# Nanobody design against a Capnocytophaga barstar domain protein

The target was a barstar (barnase inhibitor) domain-containing protein from Capnocytophaga.

Target sequence: MSTYIRKNALEFHVDLRNVNNERAFLSKMKETFALPDYFGYTLDGLDDCMQSLDWIEHQHVLAKFYHLDDLREHNEALYGEIRKSLDLYRTYWAGNPDPDKNVQFEY

Starting nanobody, numbered sequentially along the chain: EVQLVESGGGQVETGGSLRLSCQASGSISSIRLVAWFRQRPGKEREFVATIFIGDGDATYGSSVKGRFTISRDNAKSTVYLQMNSLKPEDTAVYYCYAALDFGQSWGQGTQVTVSS

In silico complex, binder last:
């Protein structure tokens, strides 16, 4: 179970241990965040979705990513891609771009 | 531990250009990316652009794409926002932001005013 509700926040939990390539990462994100049907399994498409989150109605969202550091030793290129995406999403939401939605990323 | 100082704001006519600067000091080796945000009158703060310090890869908000360019000069620890074809709706306080290895830092903001 990758989605939890706790006091005032909807939590998403992404376990990266079995993510060994870009498509596996995109599929994990699709499943975990229930990305819309128009999601085309590209990093650009993921960026668009993660900087919108408009299908998620909760006001407070917390996205937690686990075992990202494990990738650095075994797949540095994929680690770099994923870390870069997460840095971007955390940055986008740090500016409070939506008065009705607060989104935090932990990784 | 990282300080950000914006400069280059001011008043300009519609269709004009301005260049904003964000100079970083302190533990600058910890900076992963720098971004610009803005807060228009009566609106929430919004994402404008970001640049990754390591490779220069840049991303833009839809309202500024094609008109604004973010760039870096790592030797000067400075990030720039070139704003062209300015419109009255670009009037805002512009903030520099840095994402660090751990944590983040915000500048104090610089006012941009675009007159008709």
């Amino acid at each position: 179970m990758s989605t939890y509700i706790r006091k005032n926040a909807l939590e998403f939990h992404v376990d990266l241990r079995n993510v060994n390539n870009e498509r596996a990462f995109l599929s994990k994100m699709k499943e975990t965040f229930a990305l819309p049907d128009y999601f085309g399994y590209t990093l650009d498409g993921l960026d668009d979705c993660m900087q919108s989150l408009d299908w998620i109605e909760h006001q407070h969202v917390l996205a937690k990513f686990y075992h990202l550091d494990d990738l650095r030793e075994h797949n540095e290129a994929l680690y770099g891609e994923i870390r870069k995406s997460l840095d971007l999403y955390r940055t986008y939401w740090a500016g409070n771009p939506d008065p009705d939605k607060n989104v935090q990323f932990e990784y | 531990e990282v300080q950000l100082v914006e400069s280059g704001g001011g008043q300009v006519e519609t269709g004009g250009s301005l260049r904003l600067s964000c100079q970083a000091s302190g533990s600058i080796s910890s900076i992963r990316l720098v971004a610009w945000f803005r807060q228009r009158p009566g609106k929430e703060r919004e994402f404008v652009a970001t640049i990754f310090i390591g490779d220069g890869d840049a991303t833009y908000g839809s309202s500024v794409k094609g008109r604004f360019t973010i760039s870096r000069d790592n030797a000067k620890s400075t990030v720039y926002l070139q704003m062209n074809s300015l419109k009255p709706e670009d009037t805002a306080v512009y903030y520099c932001y840095a994402a660090l290895d751990f944590g983040q830092s915000w500048g104090q903001g610089t006012q941009v005013t675009v007159s008709s």

All structures and binding outcomes here were computational predictions, and none was measured experimentally.

## Phe52→Trp and Ala99→Ser

Combining Phe52→Trp in CDR2 with Ala99→Ser in CDR3 was predicted to be strongly deleterious relative to the starting design. Phe52 had rested against target Lys84 and Asp87, while Ala99 only grazed target Thr91. The variant could not be placed reliably on the target, so neither the larger ring nor the added hydroxyl could be singled out.

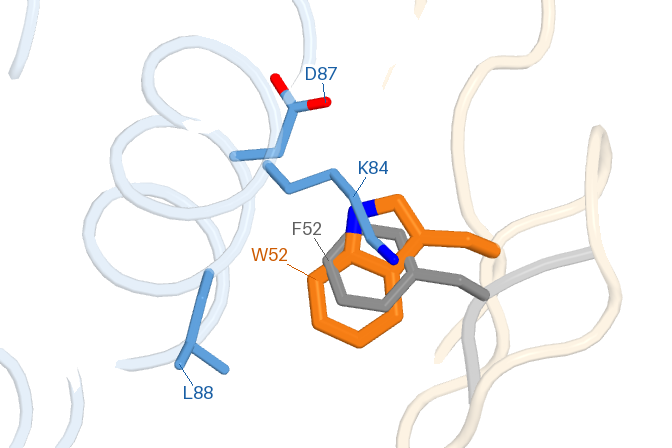
Phe52→Trp beside target Lys84, Asp87 and Leu88, with the old side chain gray, the new one orange and target residues blue. The close-ups each come from a single predicted structure, whose polar contacts are dashed; some don't hold up in repeat predictions, and the text doesn't count them.

## Asp55→Trp

Asp55→Trp in CDR2 was predicted to diminish binding sharply. The aspartate had formed a salt bridge with target Lys84, which a bulky, uncharged indole cannot replace. No dependable binding mode emerged, leaving lost charge and added bulk both plausible causes.

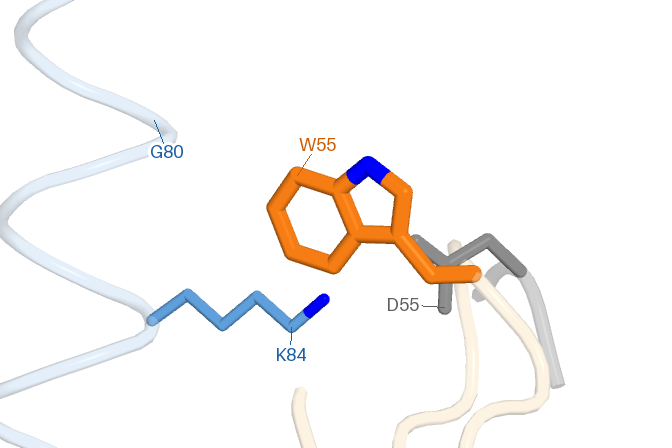
Asp55→Trp near target Gly80 and Lys84.

## Asp57→Gln and Tyr97→Lys

A large loss of binding was predicted for Asp57→Gln in CDR2 together with Tyr97→Lys in CDR3. Asp57 had lain against target Lys84 and paired with its charge, and Tyr97 had covered target Thr91 and Ala94. The variant's placement was uncertain. Removing an acid or putting a charge on that largely nonpolar patch could each have been costly.

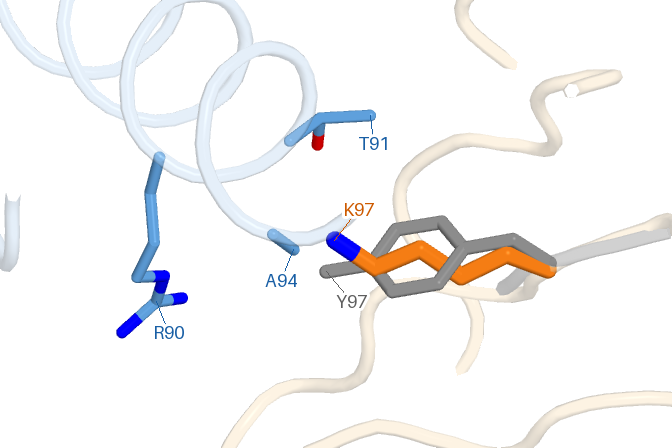
Tyr97→Lys, overlaid on the earlier design's pose, with target Arg90, Thr91 and Ala94.

## Arg32→Asp

Reversing a CDR1 charge with Arg32→Asp was predicted to be highly deleterious. Arg32 had leaned on target Arg83 and Asp87, forming a salt bridge with the aspartate despite the like charge nearby. The variant had no trustworthy pose, but repulsion from Asp87 was a reasonable suspect. The starting sequence remained the working design.

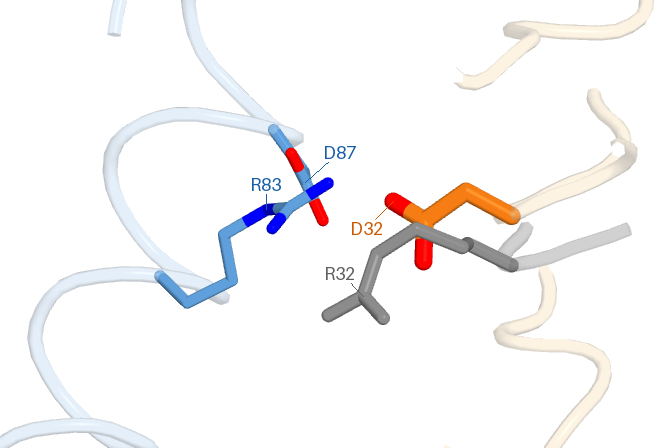
Arg32→Asp beside target Arg83 and Asp87.

## Tyr97→Phe

Tyr97→Phe was predicted to boost binding, and it entered the working design. The ring still sat on target Thr91 and Ala94, while binder Leu100 and Gly103 gained backbone hydrogen bonds to target Arg90. Removing the hydroxyl may have eased the cost of burying a polar group or let CDR3 settle differently.

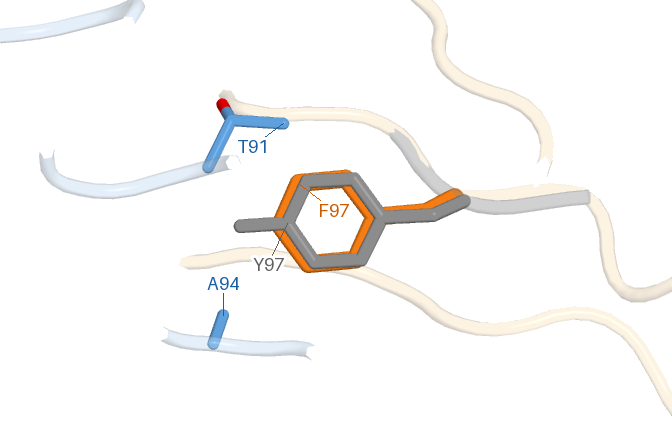
Tyr97→Phe against target Thr91 and Ala94.

## Phe97→Gly

Phe97→Gly was predicted to be neutral, and the working design kept Phe97. Glycine made no lasting target contact, but binder Phe37 shifted from target Thr91 to Tyr92, and binder Gln104 moved against target Ala94. Neighbors apparently compensated, suggesting that phenylalanine's advantage over tyrosine came from shedding the hydroxyl and that the ring was dispensable.

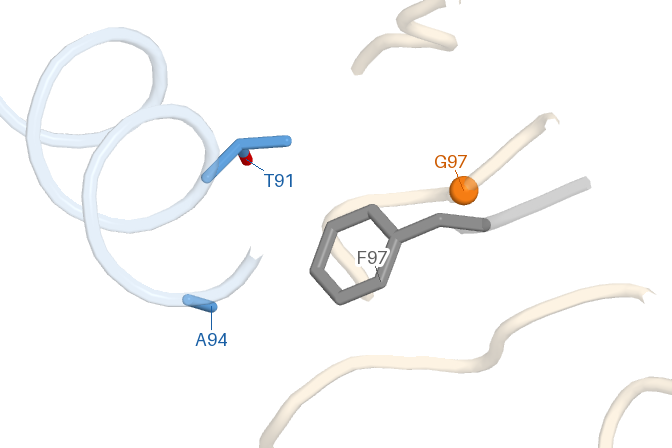
Phe97→Gly near target Thr91 and Ala94.

## Arg32→Gln

The prediction for Arg32→Gln was diminished binding. Glutamine only brushed target Arg83 and Asp87, giving up arginine's packing and its salt bridge to Asp87. Those interactions seemed to be worth more than relief from the like charge of Arg83.

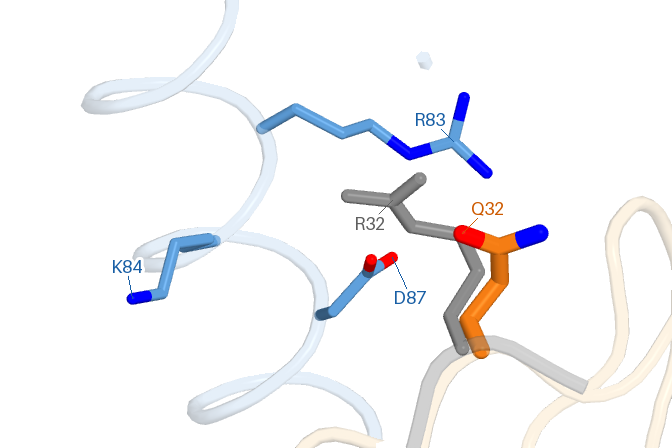
Arg32→Gln with target Arg83, Lys84 and Asp87.

## Ala99→Leu

Ala99→Leu was predicted to be beneficial and was carried forward. Alanine had scarcely reached target Arg90 and Thr91, whereas leucine nestled against Asp87 and Arg90, and binder Phe52 regained contact with Asp87. Backbone hydrogen bonds were lost from binder Leu100 and Gly103 to Arg90, and from binder Asp101 to target Arg83. Filling space along the carbon portions of the target's charged side chains probably outweighed these losses.

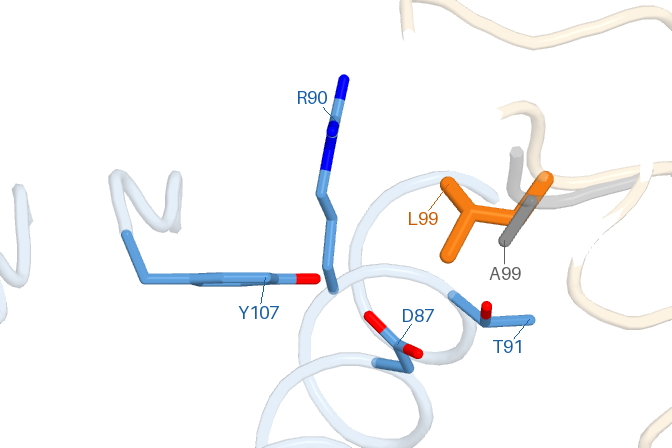
Ala99→Leu among target Asp87, Arg90, Thr91 and Tyr107.

## Phe52→Asp

Binding was predicted to diminish with Phe52→Asp. The ring had covered target Lys84 and Asp87, but the short acid made only slight contact with Lys84 and formed no salt bridge. This position appeared to need packing surface more than another negative charge.

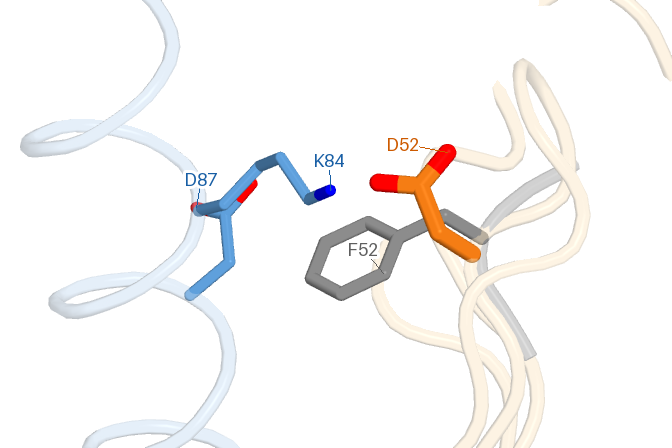
Phe52→Asp beside target Lys84 and Asp87.

## Gly103→Tyr and Gln104→Glu

The CDR3 pair Gly103→Tyr and Gln104→Glu was predicted to boost binding, and both joined the working design. Gly103 had lacked a stable contact, and Gln104 had only skimmed target Ala94. Now Tyr103 made a backbone hydrogen bond to target Arg90, and Glu104 formed a salt bridge with it.

Elsewhere in the binder, Leu100 recovered its backbone bond to Arg90, Asp101 paired with target Arg83, and Phe52 reached target Leu88, although Asp57 stopped packing against target Lys84. A better grip on the two arginines was a plausible explanation, but neither mutation was tested alone.

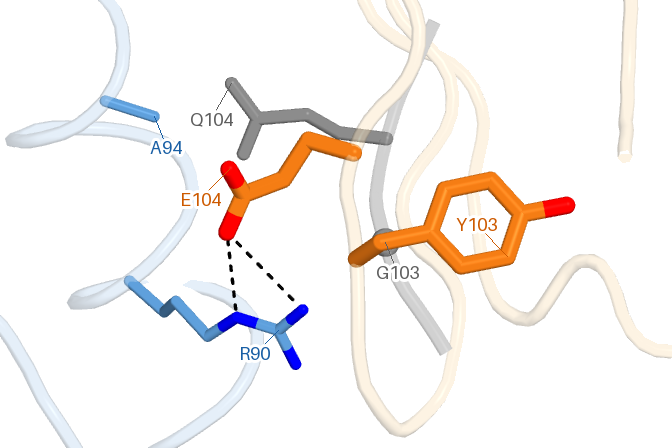
Gly103→Tyr and Gln104→Glu near target Arg90 and Ala94.

## Asp101→Trp and Glu104→Thr

Together, Asp101→Trp and Glu104→Thr were predicted to be strongly deleterious. Trp101 lay against target Arg83 without the former salt bridge, and Thr104 hardly reached its predecessor's partner, target Arg90. Backbone bonds to Arg90 from binder positions 100, 101 and 103 disappeared, as did binder Phe52's contact with target Leu88. The CDR3 polar network seemed to have unraveled, though each mutation's share was unknown.

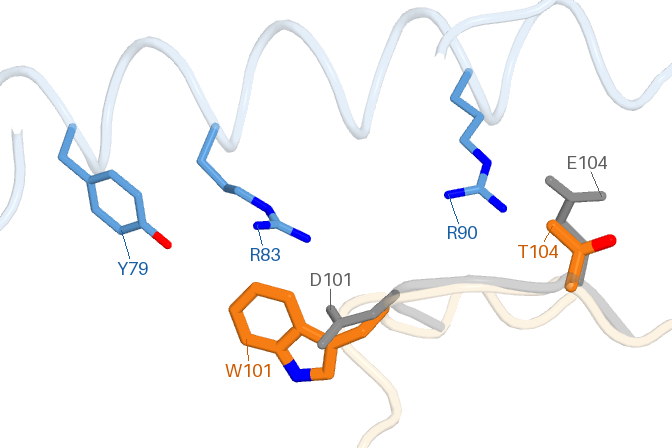
Asp101→Trp and Glu104→Thr with target Tyr79, Arg83 and Arg90.

## Leu33→Phe and Glu104→Tyr

Leu33→Phe in CDR1 combined with Glu104→Tyr was predicted to diminish binding severely. Leu33 had fitted against target Asp87 and Thr91, and Glu104 had paired with target Arg90. With no reliable model of the complex, crowding at position 33 could not be separated from the lost charge at 104.

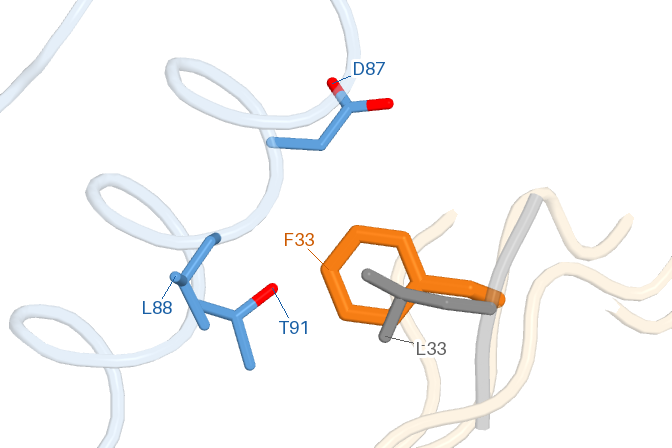
Leu33→Phe near target Asp87, Leu88 and Thr91.

## Asp57→Ser and Phe102→Lys

Asp57→Ser with Phe102→Lys in CDR3 left predicted binding about unchanged and was not adopted. Serine replaced the salt bridge to target Lys84 with a hydrogen bond, and position 102 stayed at the fringe of target Arg90. Binder Phe52 lost touch with target Leu88. A polar contact at 57 may have sufficed while binder Asp55 still supplied a charge.

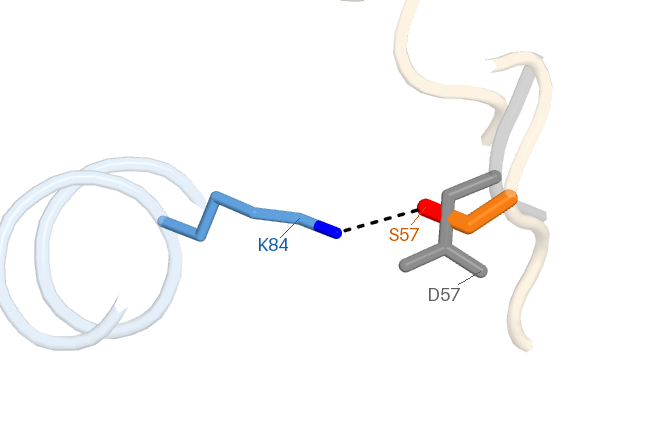
Asp57→Ser beside target Lys84.

## Arg32→Asp and Phe97→Tyr

Pairing Arg32→Asp with Phe97→Tyr was predicted to be highly deleterious. Asp32 formed a salt bridge with target Arg83 but sat near the like charge of target Asp87, arginine's former partner. Tyr97 kept the ring's contacts with target Thr91 and Ala94. Despite some new contacts elsewhere, binder Leu100 and Asp101 lost their backbone bonds to target Arg90. Both substituted residues had fared worse in earlier single comparisons, so both may have contributed.

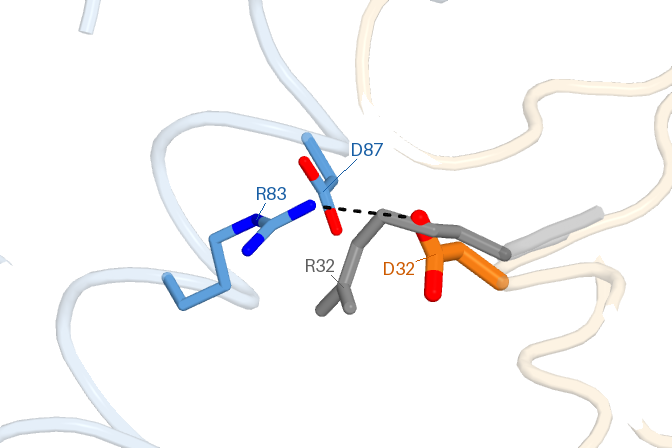
Arg32→Asp with target Arg83 and Asp87.

## Leu99→Asn

A steep fall in binding was predicted for Leu99→Asn. Asparagine traded leucine's packing on target Asp87 and Arg90 for hydrogen bonds to the Asp87 backbone, Arg90 and Thr91. Binder Tyr103 also lost its backbone bond to Arg90. The new bonds probably failed to repay the lost nonpolar contact and the cost of stripping water from an amide.

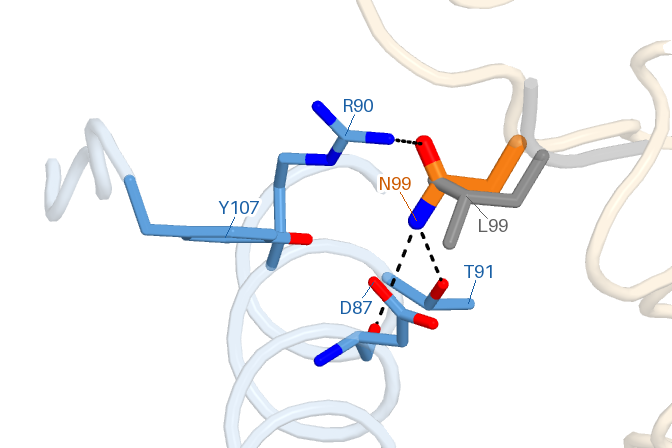
Leu99→Asn among target Asp87, Arg90, Thr91 and Tyr107.

## Asp101→Gln

Asp101→Gln was predicted to be neutral, and the working design retained aspartate. Glutamine hydrogen-bonded to target Arg83 in place of the salt bridge and preserved the backbone bond to target Arg90. A charge here thus appeared optional when those polar links survived.

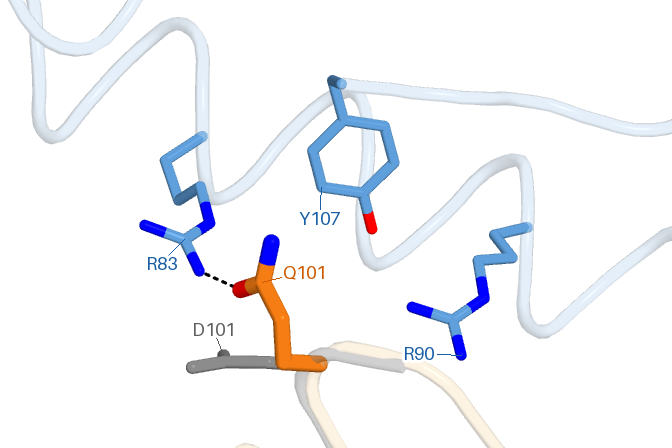
Asp101→Gln near target Arg83, Arg90 and Tyr107.

## Leu33→Pro

Leu33→Pro was predicted to be deleterious. Proline kept the contact with target Asp87 but no longer reached target Thr91. Binder Asp57 regained packing against target Lys84, while binder Tyr103 lost its backbone bond to target Arg90. Proline's shorter reach or constrained backbone may have spoiled the fit.

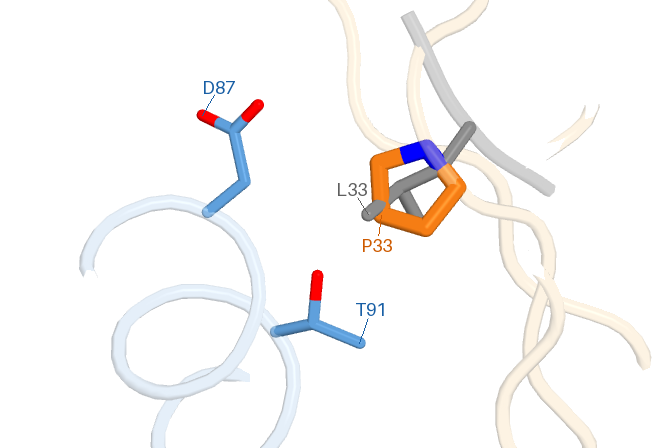
Leu33→Pro beside target Asp87 and Thr91.

## Phe97→Tyr and Leu99→Asn

Phe97→Tyr with Leu99→Asn was predicted to diminish binding greatly. Tyr97 touched target Thr91 but no longer Ala94, and Asn99 exchanged leucine's packing for hydrogen bonds to target Arg90 and Thr91. Binder Tyr103 and Glu104 both released Arg90, and binder Trp106 left target Gly95, with only scattered packing gained elsewhere. Asn99 alone had already produced a large predicted loss, so tyrosine's contribution was unclear.

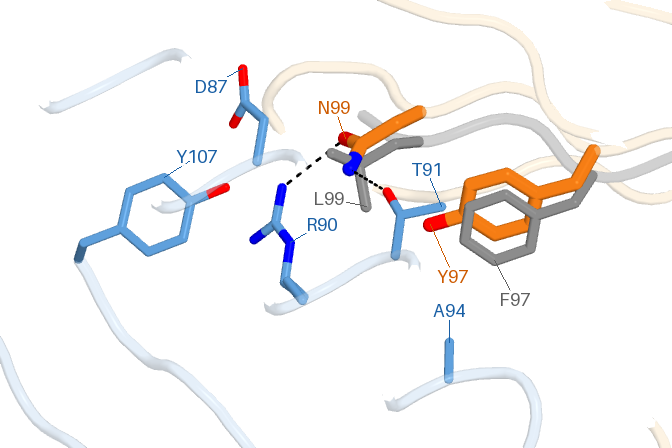
Phe97→Tyr and Leu99→Asn with target Asp87, Arg90, Thr91, Ala94 and Tyr107.

## The final design and the target's preferences

The best design carried Tyr97→Phe, Ala99→Leu, Gly103→Tyr and Gln104→Glu. It was predicted to bind far better than the starting nanobody, with a confidently modelled interface.

Final sequence: EVQLVESGGGQVETGGSLRLSCQASGSISSIRLVAWFRQRPGKEREFVATIFIGDGDATYGSSVKGRFTISRDNAKSTVYLQMNSLKPEDTAVYYCFALLDFYESWGQGTQVTVSS

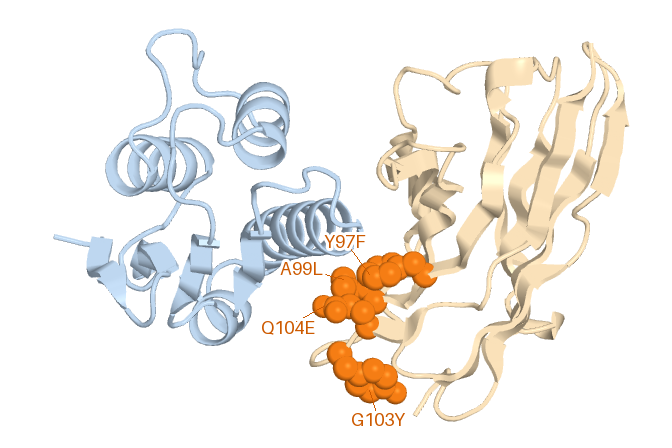
The final complex, with the target pale blue, the binder pale orange and side chains that differ from the start as orange spheres.

The modelled interface centered on the target's helical stretch from Arg83 to Gly95. The predictions favored nonpolar packing along it, with binder Leu33 on Asp87 and Thr91, Phe52 on Lys84, Asp87 and Leu88, and Leu99 on Asp87 and Arg90. At binder position 97, phenylalanine was preferred to tyrosine, although glycine did about as well. Framework Phe37, Glu44 and Trp106 also touched the target but were never varied.

Around that packing, the predictions favored complementary charges: binder Arg32 for target Asp87, Asp55 for target Lys84 and, on evidence from paired mutations only, Glu104 for target Arg90. The CDR3 backbone also held Arg90. Uncharged hydrogen-bonding residues appeared adequate at binder positions 57 and 101.

The predictions argued against replacing Arg32 with aspartate or glutamine, and against proline at 33, aspartate at 52, tryptophan at 55 and asparagine at 99. The last of these added hydrogen bonds yet was predicted to bind far worse than leucine.